# Substitutions in a nanobody directed at a Vibrio DUF2753 protein

The target is a DUF2753 family protein from Vibrio parahaemolyticus.

Target sequence: MISEWEKHTLLADTALQLDDPVRSILHYQQALSLSEDISECVEIEADERLLISVISCHNLAQFWRWAGDTEYELKYLQLASEKVLTLIPQCPNQNCASFIDSIGWCTKTP

Starting nanobody, numbered sequentially along the chain: QVQLQESGGGLVQAGGSLRLSCAASGSIDSLNPAGWYRQAPGKQREFVAISFLDIESAAGSVKGRFTISRDNAKNTVYLQMNSLEPEDTAVYYCNVVKGDDSYWGQGTQVTVSA

Computed backbone of the complex, before any changes:
Amino acid sequence: MISEWEKHTLLADTALQLDDPVRSILHYQQALSLSEDISECVEIEADERLLISVISCHNLAQFWRWAGDTEYELKYLQLASEKVLTLIPQCPNQNCASFIDSIGWCTKTP
Amino acid sequence: QVQLQESGGGLVQAGGSLRLSCAASGSIDSLNPAGWYRQAPGKQREFVAISFLDIESAAGSVKGRFTISRDNAKNTVYLQMNSLEPEDTAVYYCNVVKGDDSYWGQGTQVTVSA
Repeated sequence: MISEWEKHTLLADTALQLDDPVRSILHYQQALSLSEDISECVEIEADERLLISVISCHNLAQFWRWAGDTEYELKYLQLASEKVLTLIPQCPNQNCASFIDSIGWCTKTP
Repeated sequence: QVQLQESGGGLVQAGGSLRLSCAASGSIDSLNPAGWYRQAPGKQREFVAISFLDIESAAGSVKGRFTISRDNAKNTVYLQMNSLEPEDTAVYYCNVVKGDDSYWGQGTQVTVSA
């Protein structure tokens, strides 16, 4: 699963370097789809699953920057940013008071 | 196998419009992703436009003048070219990628006279 994600990411990068953006977007999108499947695979470490998802979004943002399409560049930058924010630990119930004191995040979650 | 047949090229005066079509046949259930490229004599092939999922984007040099669209029911990709300039003169190719395979049409000539 991860090796297939790496394969498609490399194929997409290579295609773009060869001025073949139609092939490139196919592989970047396959990598994004794989990152969604990887995110559901509990056998893979949670931080690795999330990082692969962030990288896949960032690669699509870079693709659309290359294409000159600001709307889609911003879409994928926003998605990547949202995933980076989920790398910050949510407070557990037992540790919520000290976690709230350090970062204040738990008071924003209903 | 996928086979692509382009049509709609021809001679047009500057400022005019053309609509290119690329009809796909064979074992393909969608044109996703698909794109248009062009190659003028003595120049490298140049990206023109791409369609992928609900996204349609044109290269910066033709943005605002050229629009790609897709009709999945007809397995056809279109390139609407407006405000044509002599610099748009080239052979236009459609391209579809499926899995590891890349399919190209034979090309259709577009010639824009001053």

Every structure here, and every gain, loss or neutral effect, is a computational estimate rather than a measurement.

## CDR3 and CDR2 along the target's helices

Against the target, the D100I variant is predicted to perform worse than the starting design, our first baseline. The binder's Asp100, in CDR3, hydrogen-bonds to target Arg23 through its backbone. Isoleucine replaces a negative charge near that arginine with a branched hydrocarbon. The variant cannot be placed reliably on the target, so the cause remains uncertain.

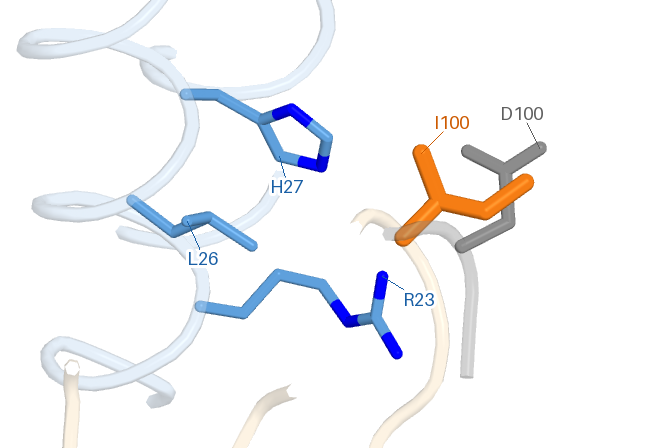
D100I laid onto the baseline's pose near target Arg23, Leu26 and His27, with the old side chain gray, the new one orange and target residues blue. Only one of the repeated predictions is pictured each time, with dashes for its possible hydrogen bonds; the description keeps to bonds found in a majority of the models.

Think of I55L, in CDR2, as a neutral substitution for predicted binding. Leucine rests against target Trp64 and Tyr72 just as isoleucine does, and the binder's Ser57 picks up packing against target Asp69. These aromatic rings seem to accept either shape of aliphatic side chain. The baseline keeps Ile55.

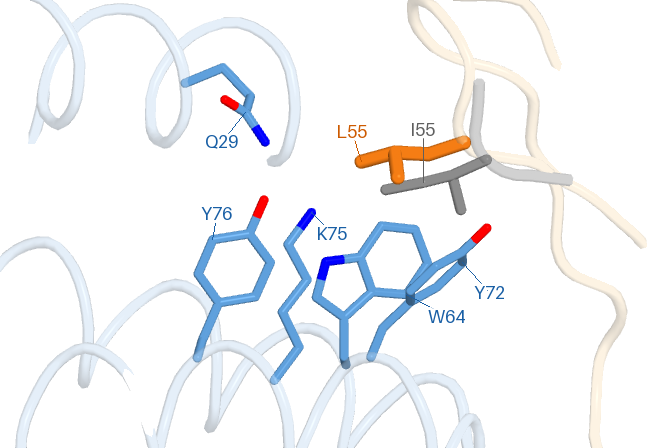
I55L with target Trp64, Tyr72 and neighboring residues.

N95L pushes predicted binding downward. The binder's Asn95, at the base of CDR3, only grazes target Asp20 and Val22. Leucine might suit the valine, but it cannot hydrogen-bond through its side chain and is a poor partner for an aspartate. With no dependable model of the complex, that explanation is tentative. Asn95 stays.

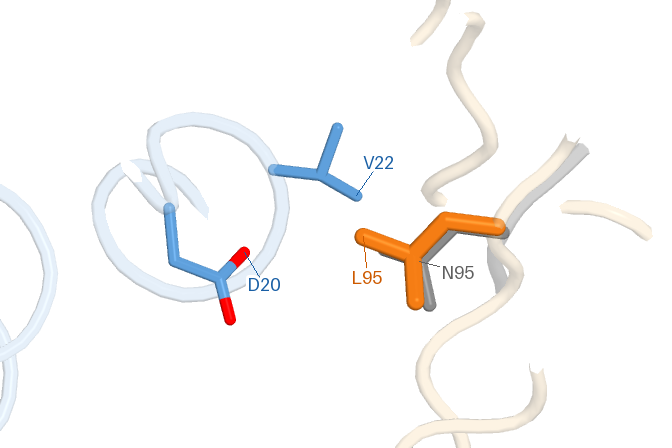
N95L beside target Asp20 and Val22.

Carrying D100W, the nanobody is expected to bind about as well as the baseline. Tryptophan preserves the backbone hydrogen bond to target Arg23 and spreads over target His8, Leu26, His27 and Gln30, while the binder's Ser102 gains a hydrogen bond to that arginine. The added packing may merely offset the lost charge, a reminder that a larger contact area need not help. Asp100 is retained.

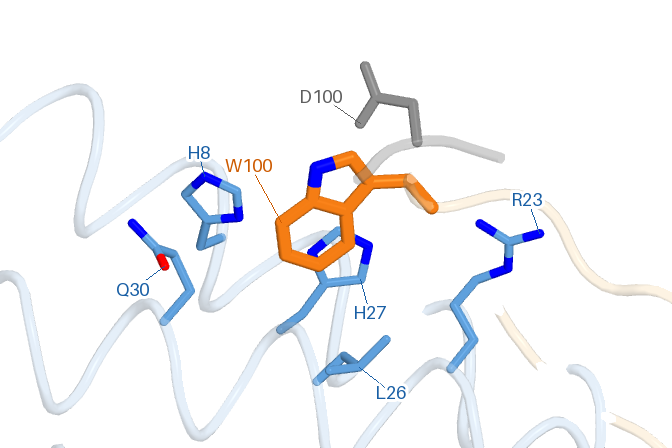
D100W among target His8, Arg23, Leu26, His27 and Gln30.

Were the binder to take on V97W, the predicted result would be a large loss of binding. Its Val97, in CDR3, nestles against target Val22, Arg23 and Leu26. The variant yields no trustworthy pose, plausibly because an indole ring is too big for a space that valine already fills. The starting design remains the baseline.

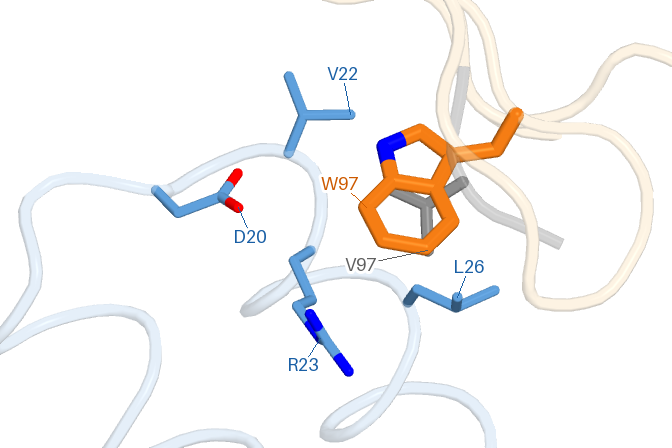
V97W near target Asp20, Val22, Arg23 and Leu26.

The I55H variant performs better than the baseline in the predictions. Histidine keeps isoleucine's packing against target Trp64 and Tyr72 and adds a hydrogen bond to target Asp69. A compact ring with polar nitrogens can serve both aromatic and acidic neighbors, which may explain why it helps where leucine makes no difference. I55H is carried forward into the new baseline.

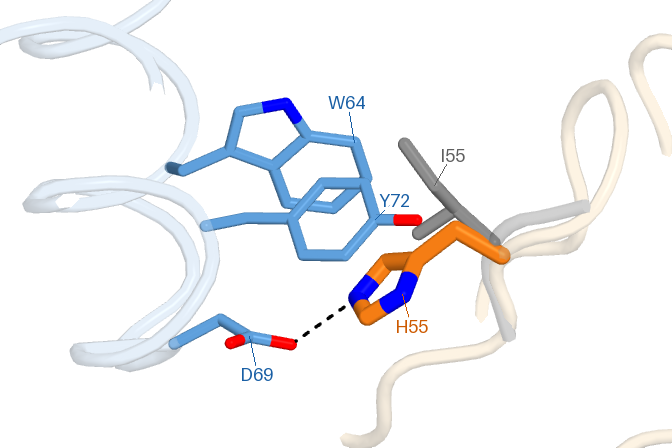
I55H with target Trp64, Asp69 and Tyr72.

## The patch around target Val22, Ile25 and Leu26

Think of P33W as a severe downgrade to predicted binding. The binder's Pro33, in CDR1, sits against the hydrophobic cluster of target Val22, Ile25 and Leu26. Tryptophan is hydrophobic too, but far larger, and no reliable complex emerges. It probably holds the two surfaces apart, and the substitution is dropped.

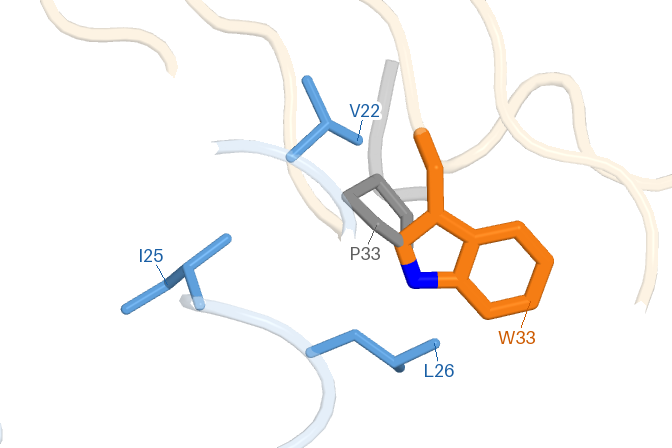
P33W facing target Val22, Ile25 and Leu26.

P33Q moves computed binding down. Of proline's three partners, glutamine keeps only target Leu26. The disturbance also spreads: the binder's framework residue Tyr37 loses both its packing on target Val22 and its hydrogen bond to that residue's backbone, and binder Ile50 parts from target Ile25. A longer, polar side chain appears to fit this nonpolar cluster poorly, so Pro33 stays.

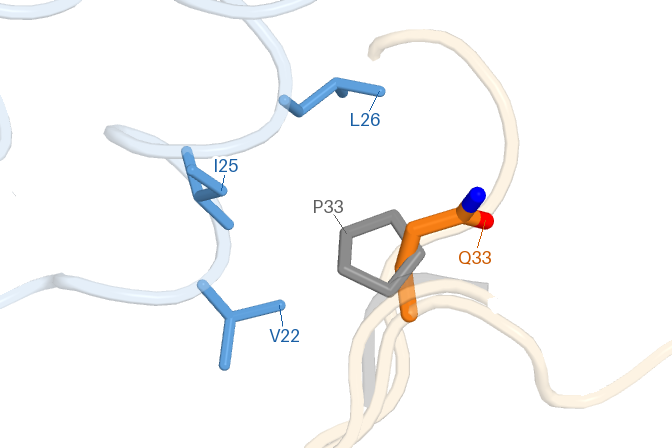
P33Q alongside target Val22, Ile25 and Leu26.

With V97T, the nanobody is predicted to bind much like the baseline. Threonine has nearly the shape of valine and keeps the contacts with target Val22 and Arg23 that valine makes in the current model. Elsewhere, binder Asn95 settles against target Val22, and binder Ser102 hydrogen-bonds to target Asp20. Taken with V97W, this suggests that size matters more at position 97 than strict hydrophobicity. The baseline keeps valine.

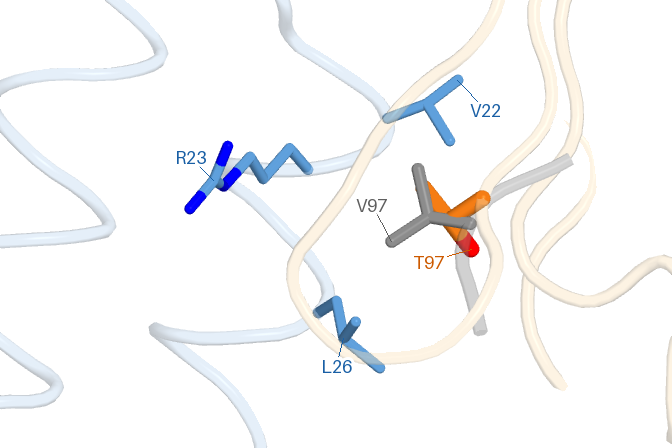
V97T next to target Val22, Arg23 and Leu26.

Were the binder to adopt F52L, its predicted binding would improve. Phe52, in CDR2, lies across target Ile25, Leu26 and Gln29. Leucine keeps the Ile25 contact, gives up the other two and reaches target Trp64, while binder Tyr37 gains a hydrogen bond to target Asp20. The smaller, more flexible side chain may let the surrounding surface seat more comfortably. F52L joins I55H in the baseline.

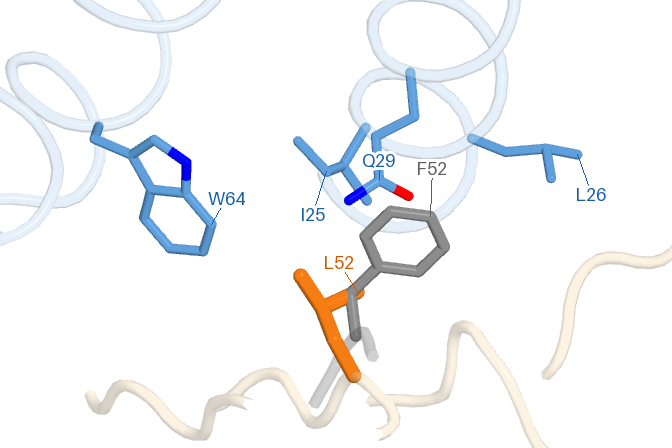
F52L among target Ile25, Leu26, Gln29 and Trp64.

## Across the three CDRs

Against the target, the D100T variant is predicted to perform far worse than the baseline. The backbone hydrogen bond to target Arg23 survives, but binder Leu52 shifts from target Trp64 to Gln29, and binder Lys63 loses a hydrogen bond to the backbone of target Gly68. These shifts hardly account for so large a drop. Threonine, like isoleucine, removes the charge without offering tryptophan's broad packing, and both branch close to the backbone, which may strain the loop. Asp100 stays.

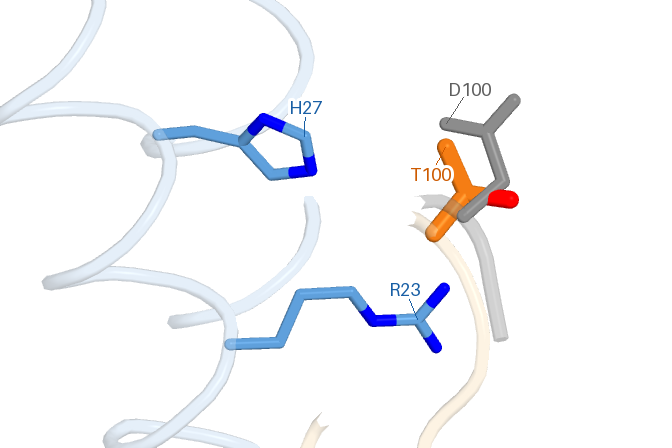
D100T near target Arg23 and His27.

Think of P33W+A34F+L52V+S57R as a major downgrade to expected binding. In the baseline, the binder's Pro33 and, marginally, Ala34 meet the target's Val22 patch, its Leu52 touches target Ile25 and Trp64, and its Ser57 contacts target Trp64 and Asp69. The variant enlarges three of these side chains, shortens the fourth and has no credible pose. P33W is damaging alone in an earlier baseline, but the blame cannot be divided from this result. None of the four is kept.

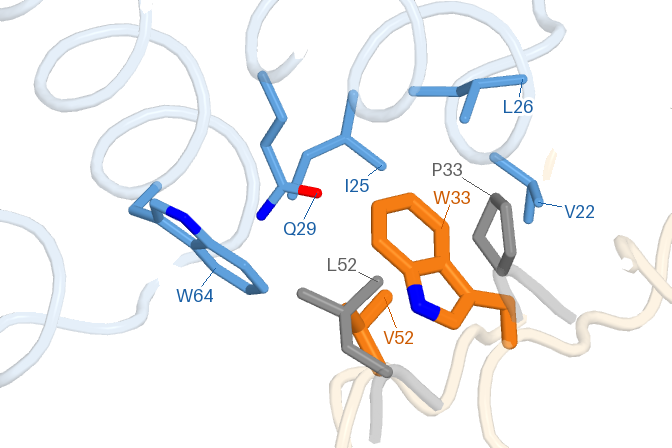
P33W and L52V from the combined variant, with target Val22, Ile25, Leu26, Gln29 and Trp64.

S57R alone drives predicted binding sharply downward. The binder's Ser57, in CDR2, tucks against target Trp64 and Asp69 and hydrogen-bonds to the aspartate. Arginine looks like a natural partner for that acid, yet the modelled complex becomes unreliable. A likely reading is that a complementary charge is of little use without room for the side chain carrying it. Serine remains.

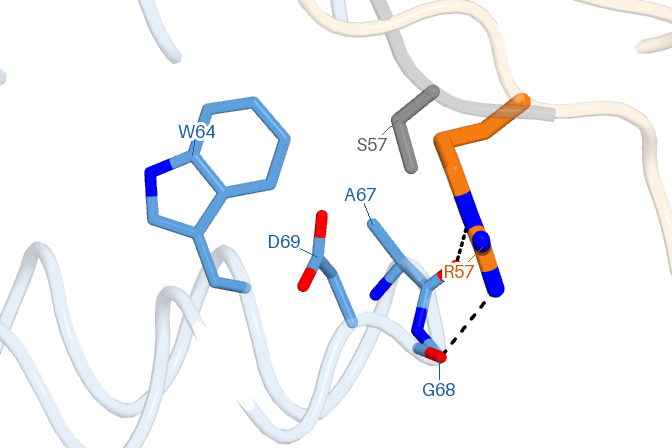
S57R beside target Trp64, Ala67, Gly68 and Asp69.

Carrying G35Q, the nanobody is predicted to be a much weaker binder than the baseline. Its Gly35, at the end of CDR1, makes only glancing contact with target Val22, and the glutamine variant cannot be positioned with confidence. A light contact does not imply spare room: the absence of a side chain may be what lets the valine approach. Gly35 is kept.

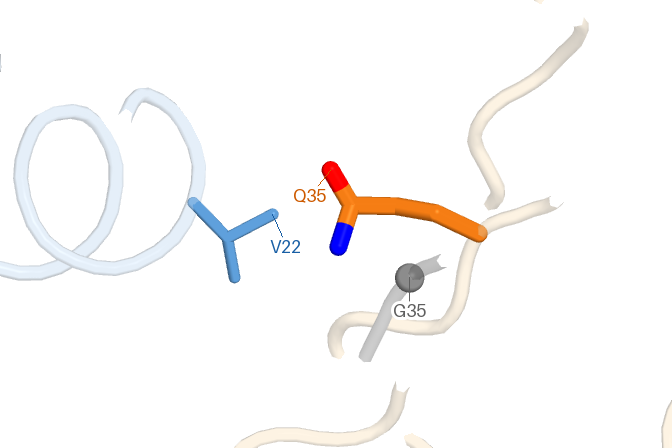
G35Q opposite target Val22.

Were the binder to take on S57Y, the computed result would be a steep loss of binding. Tyrosine keeps a hydroxyl group, but holds it much farther from the backbone than the serine that bonds to target Asp69. No convincing pose is found. Since arginine and tyrosine fare alike despite their different chemistry, bulk is the likeliest shared problem, and Ser57 stays.

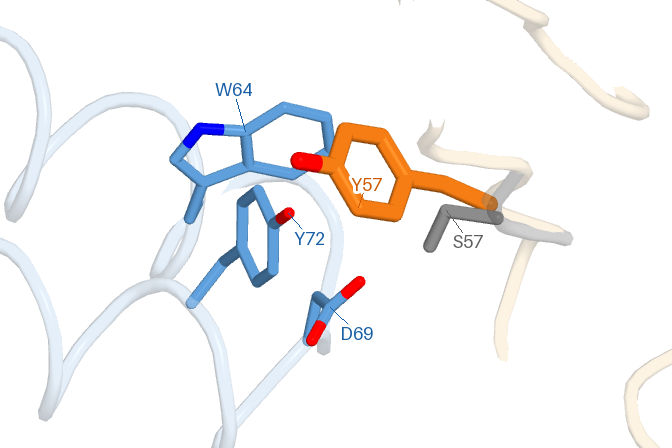
S57Y laid onto the baseline's pose, with target Trp64, Asp69 and Tyr72.

The P33V variant performs below the baseline in the predictions. Valine touches the same target residues as proline, Val22, Ile25 and Leu26. Binder Asn95 gains packing on target Val22, while binder Lys63 loses its hydrogen bond to the backbone of target Gly68. The contacts offer no clear explanation, though valine's branching could alter the loop's fit. The baseline keeps proline.

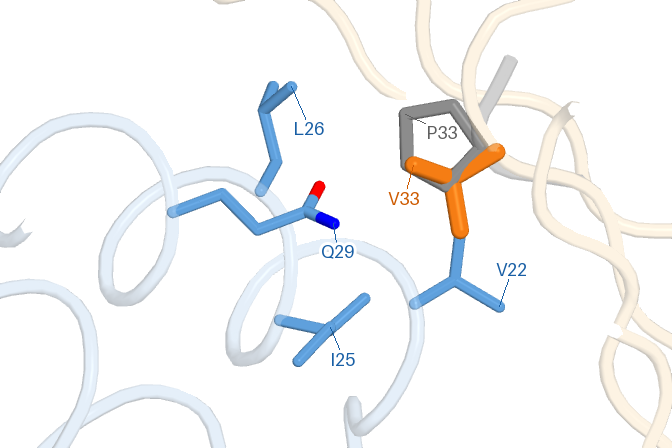
P33V against target Val22, Ile25, Leu26 and Gln29.

Think of H55F as a large downgrade to predicted binding. The binder's His55 packs against target Trp64 and Tyr72 and hydrogen-bonds to target Asp69. Phenylalanine cannot form that bond, and the variant has no dependable pose. Isoleucine and leucine also lack the bond yet are accommodated in earlier designs, so the larger, rigid ring probably contributes to the loss. His55 is retained.

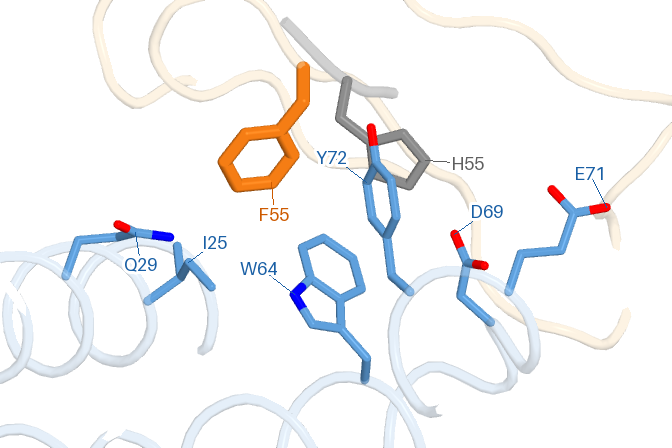
H55F with target Trp64, Asp69, Tyr72 and nearby residues.

P33A+A34V+I50L+D54E pushes predicted binding strongly upward and becomes the baseline. In CDR1, Ala33 keeps proline's contacts with target Val22 and Leu26 but not Ile25, and Val34 only brushes target Val22, as alanine does. In CDR2, Leu50 retains isoleucine's packing on target Val22, Ile25 and Trp64 and extends it to Pro21 and Phe63. Where Asp54 merely skims target Tyr72, the longer Glu54 forms a salt bridge with target Lys75.

The neighbors adjust as well. Binder Leu52 trades target Trp64 for Leu26 and Gln29, and binder Leu53 also meets that glutamine. The hydrogen bonds from binder His55 to target Asp69 and from binder Lys63 to the backbone of target Gly68 disappear. Broader hydrophobic packing and the new charge pair are plausible sources of the gain, but no variant isolates any of the four substitutions.

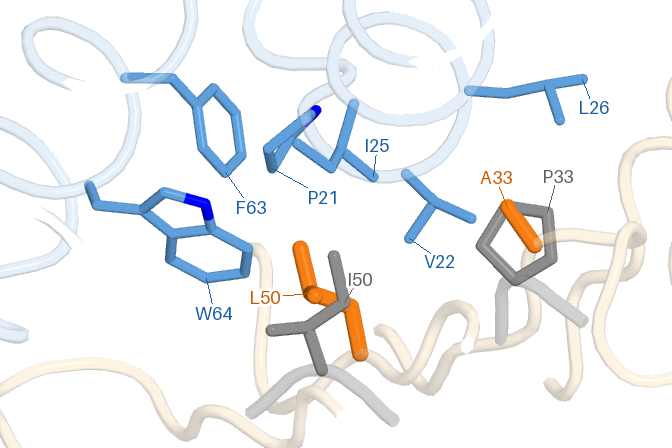
I50L and P33A from the combined variant, with target Pro21, Val22, Ile25, Leu26, Phe63 and Trp64.

Carrying S102G, the nanobody is expected to bind about the same as the baseline. Its Ser102, in CDR3, lies at the fringe of the interface in slight contact with target Arg23, and glycine does likewise. The hydroxyl seems to contribute little in this setting, and the baseline is left as it is.

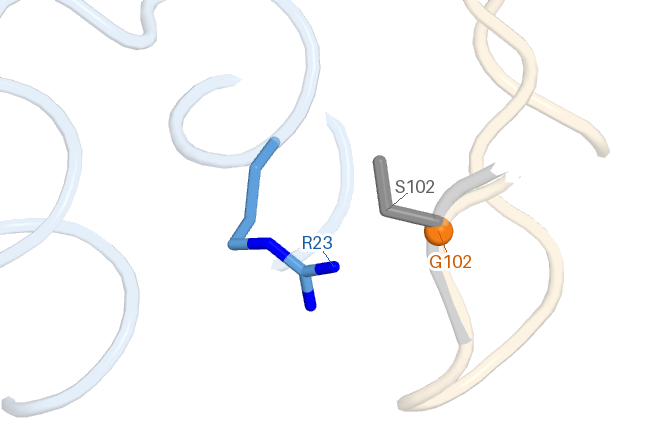
S102G near target Arg23.

## What the target asks of a binder

The best design overall carries P33A+A34V+I50L+F52L+D54E+I55H. It is predicted to bind far better than the starting nanobody, and its interface is modelled with confidence.

Final sequence: QVQLQESGGGLVQAGGSLRLSCAASGSIDSLNAVGWYRQAPGKQREFVALSLLEHESAAGSVKGRFTISRDNAKNTVYLQMNSLEPEDTAVYYCNVVKGDDSYWGQGTQVTVSA

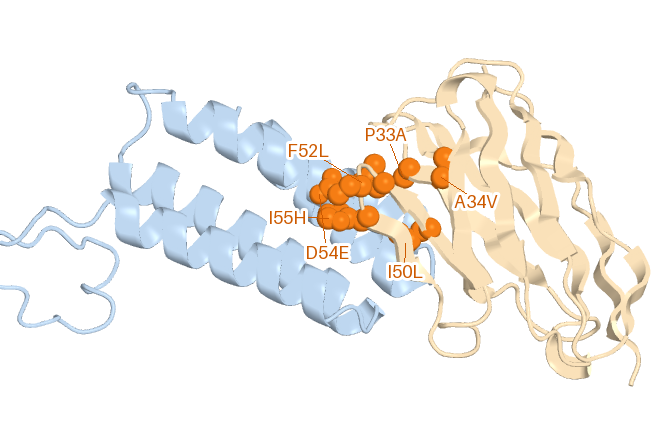
The whole final complex, with the target pale blue, the binder pale orange and the side chains that differ from the start as orange spheres.

The predictions favor a close-fitting hydrophobic center over target Pro21, Val22, Ile25, Leu26, Phe63 and Trp64. The binder covers it with leucines at 50 and 52, a small residue at 33 and valine at 97, where threonine is tolerated. Its framework residues Tyr37 and Phe47, never varied here, complete the patch, with Tyr37 also hydrogen-bonding to target Asp20 and the backbone of target Val22.

Around that center, they favor polar side chains of the appropriate reach. Binder His55 packs among target Trp64, Tyr72, Lys75 and Tyr76, and in the final model its hydrogen bond goes to Tyr76. Binder Ser57 hydrogen-bonds to target Asp69, and salt bridges join binder Glu54 to target Lys75, binder Lys63 to target Asp69, and binder Asp100 to target Lys7. Asp100 also keeps its backbone bond to target Arg23.

Above all, the predictions argue against added bulk where the fit appears tight: tryptophan at binder positions 33 and 97, glutamine at 35, phenylalanine at 55, and arginine or tyrosine at 57. They also disfavor glutamine or valine at 33, leucine at 95, and isoleucine or threonine at 100. This target appears to want small and medium side chains that let the surfaces close, with well-placed hydrogen bonds and charge pairs around the rim.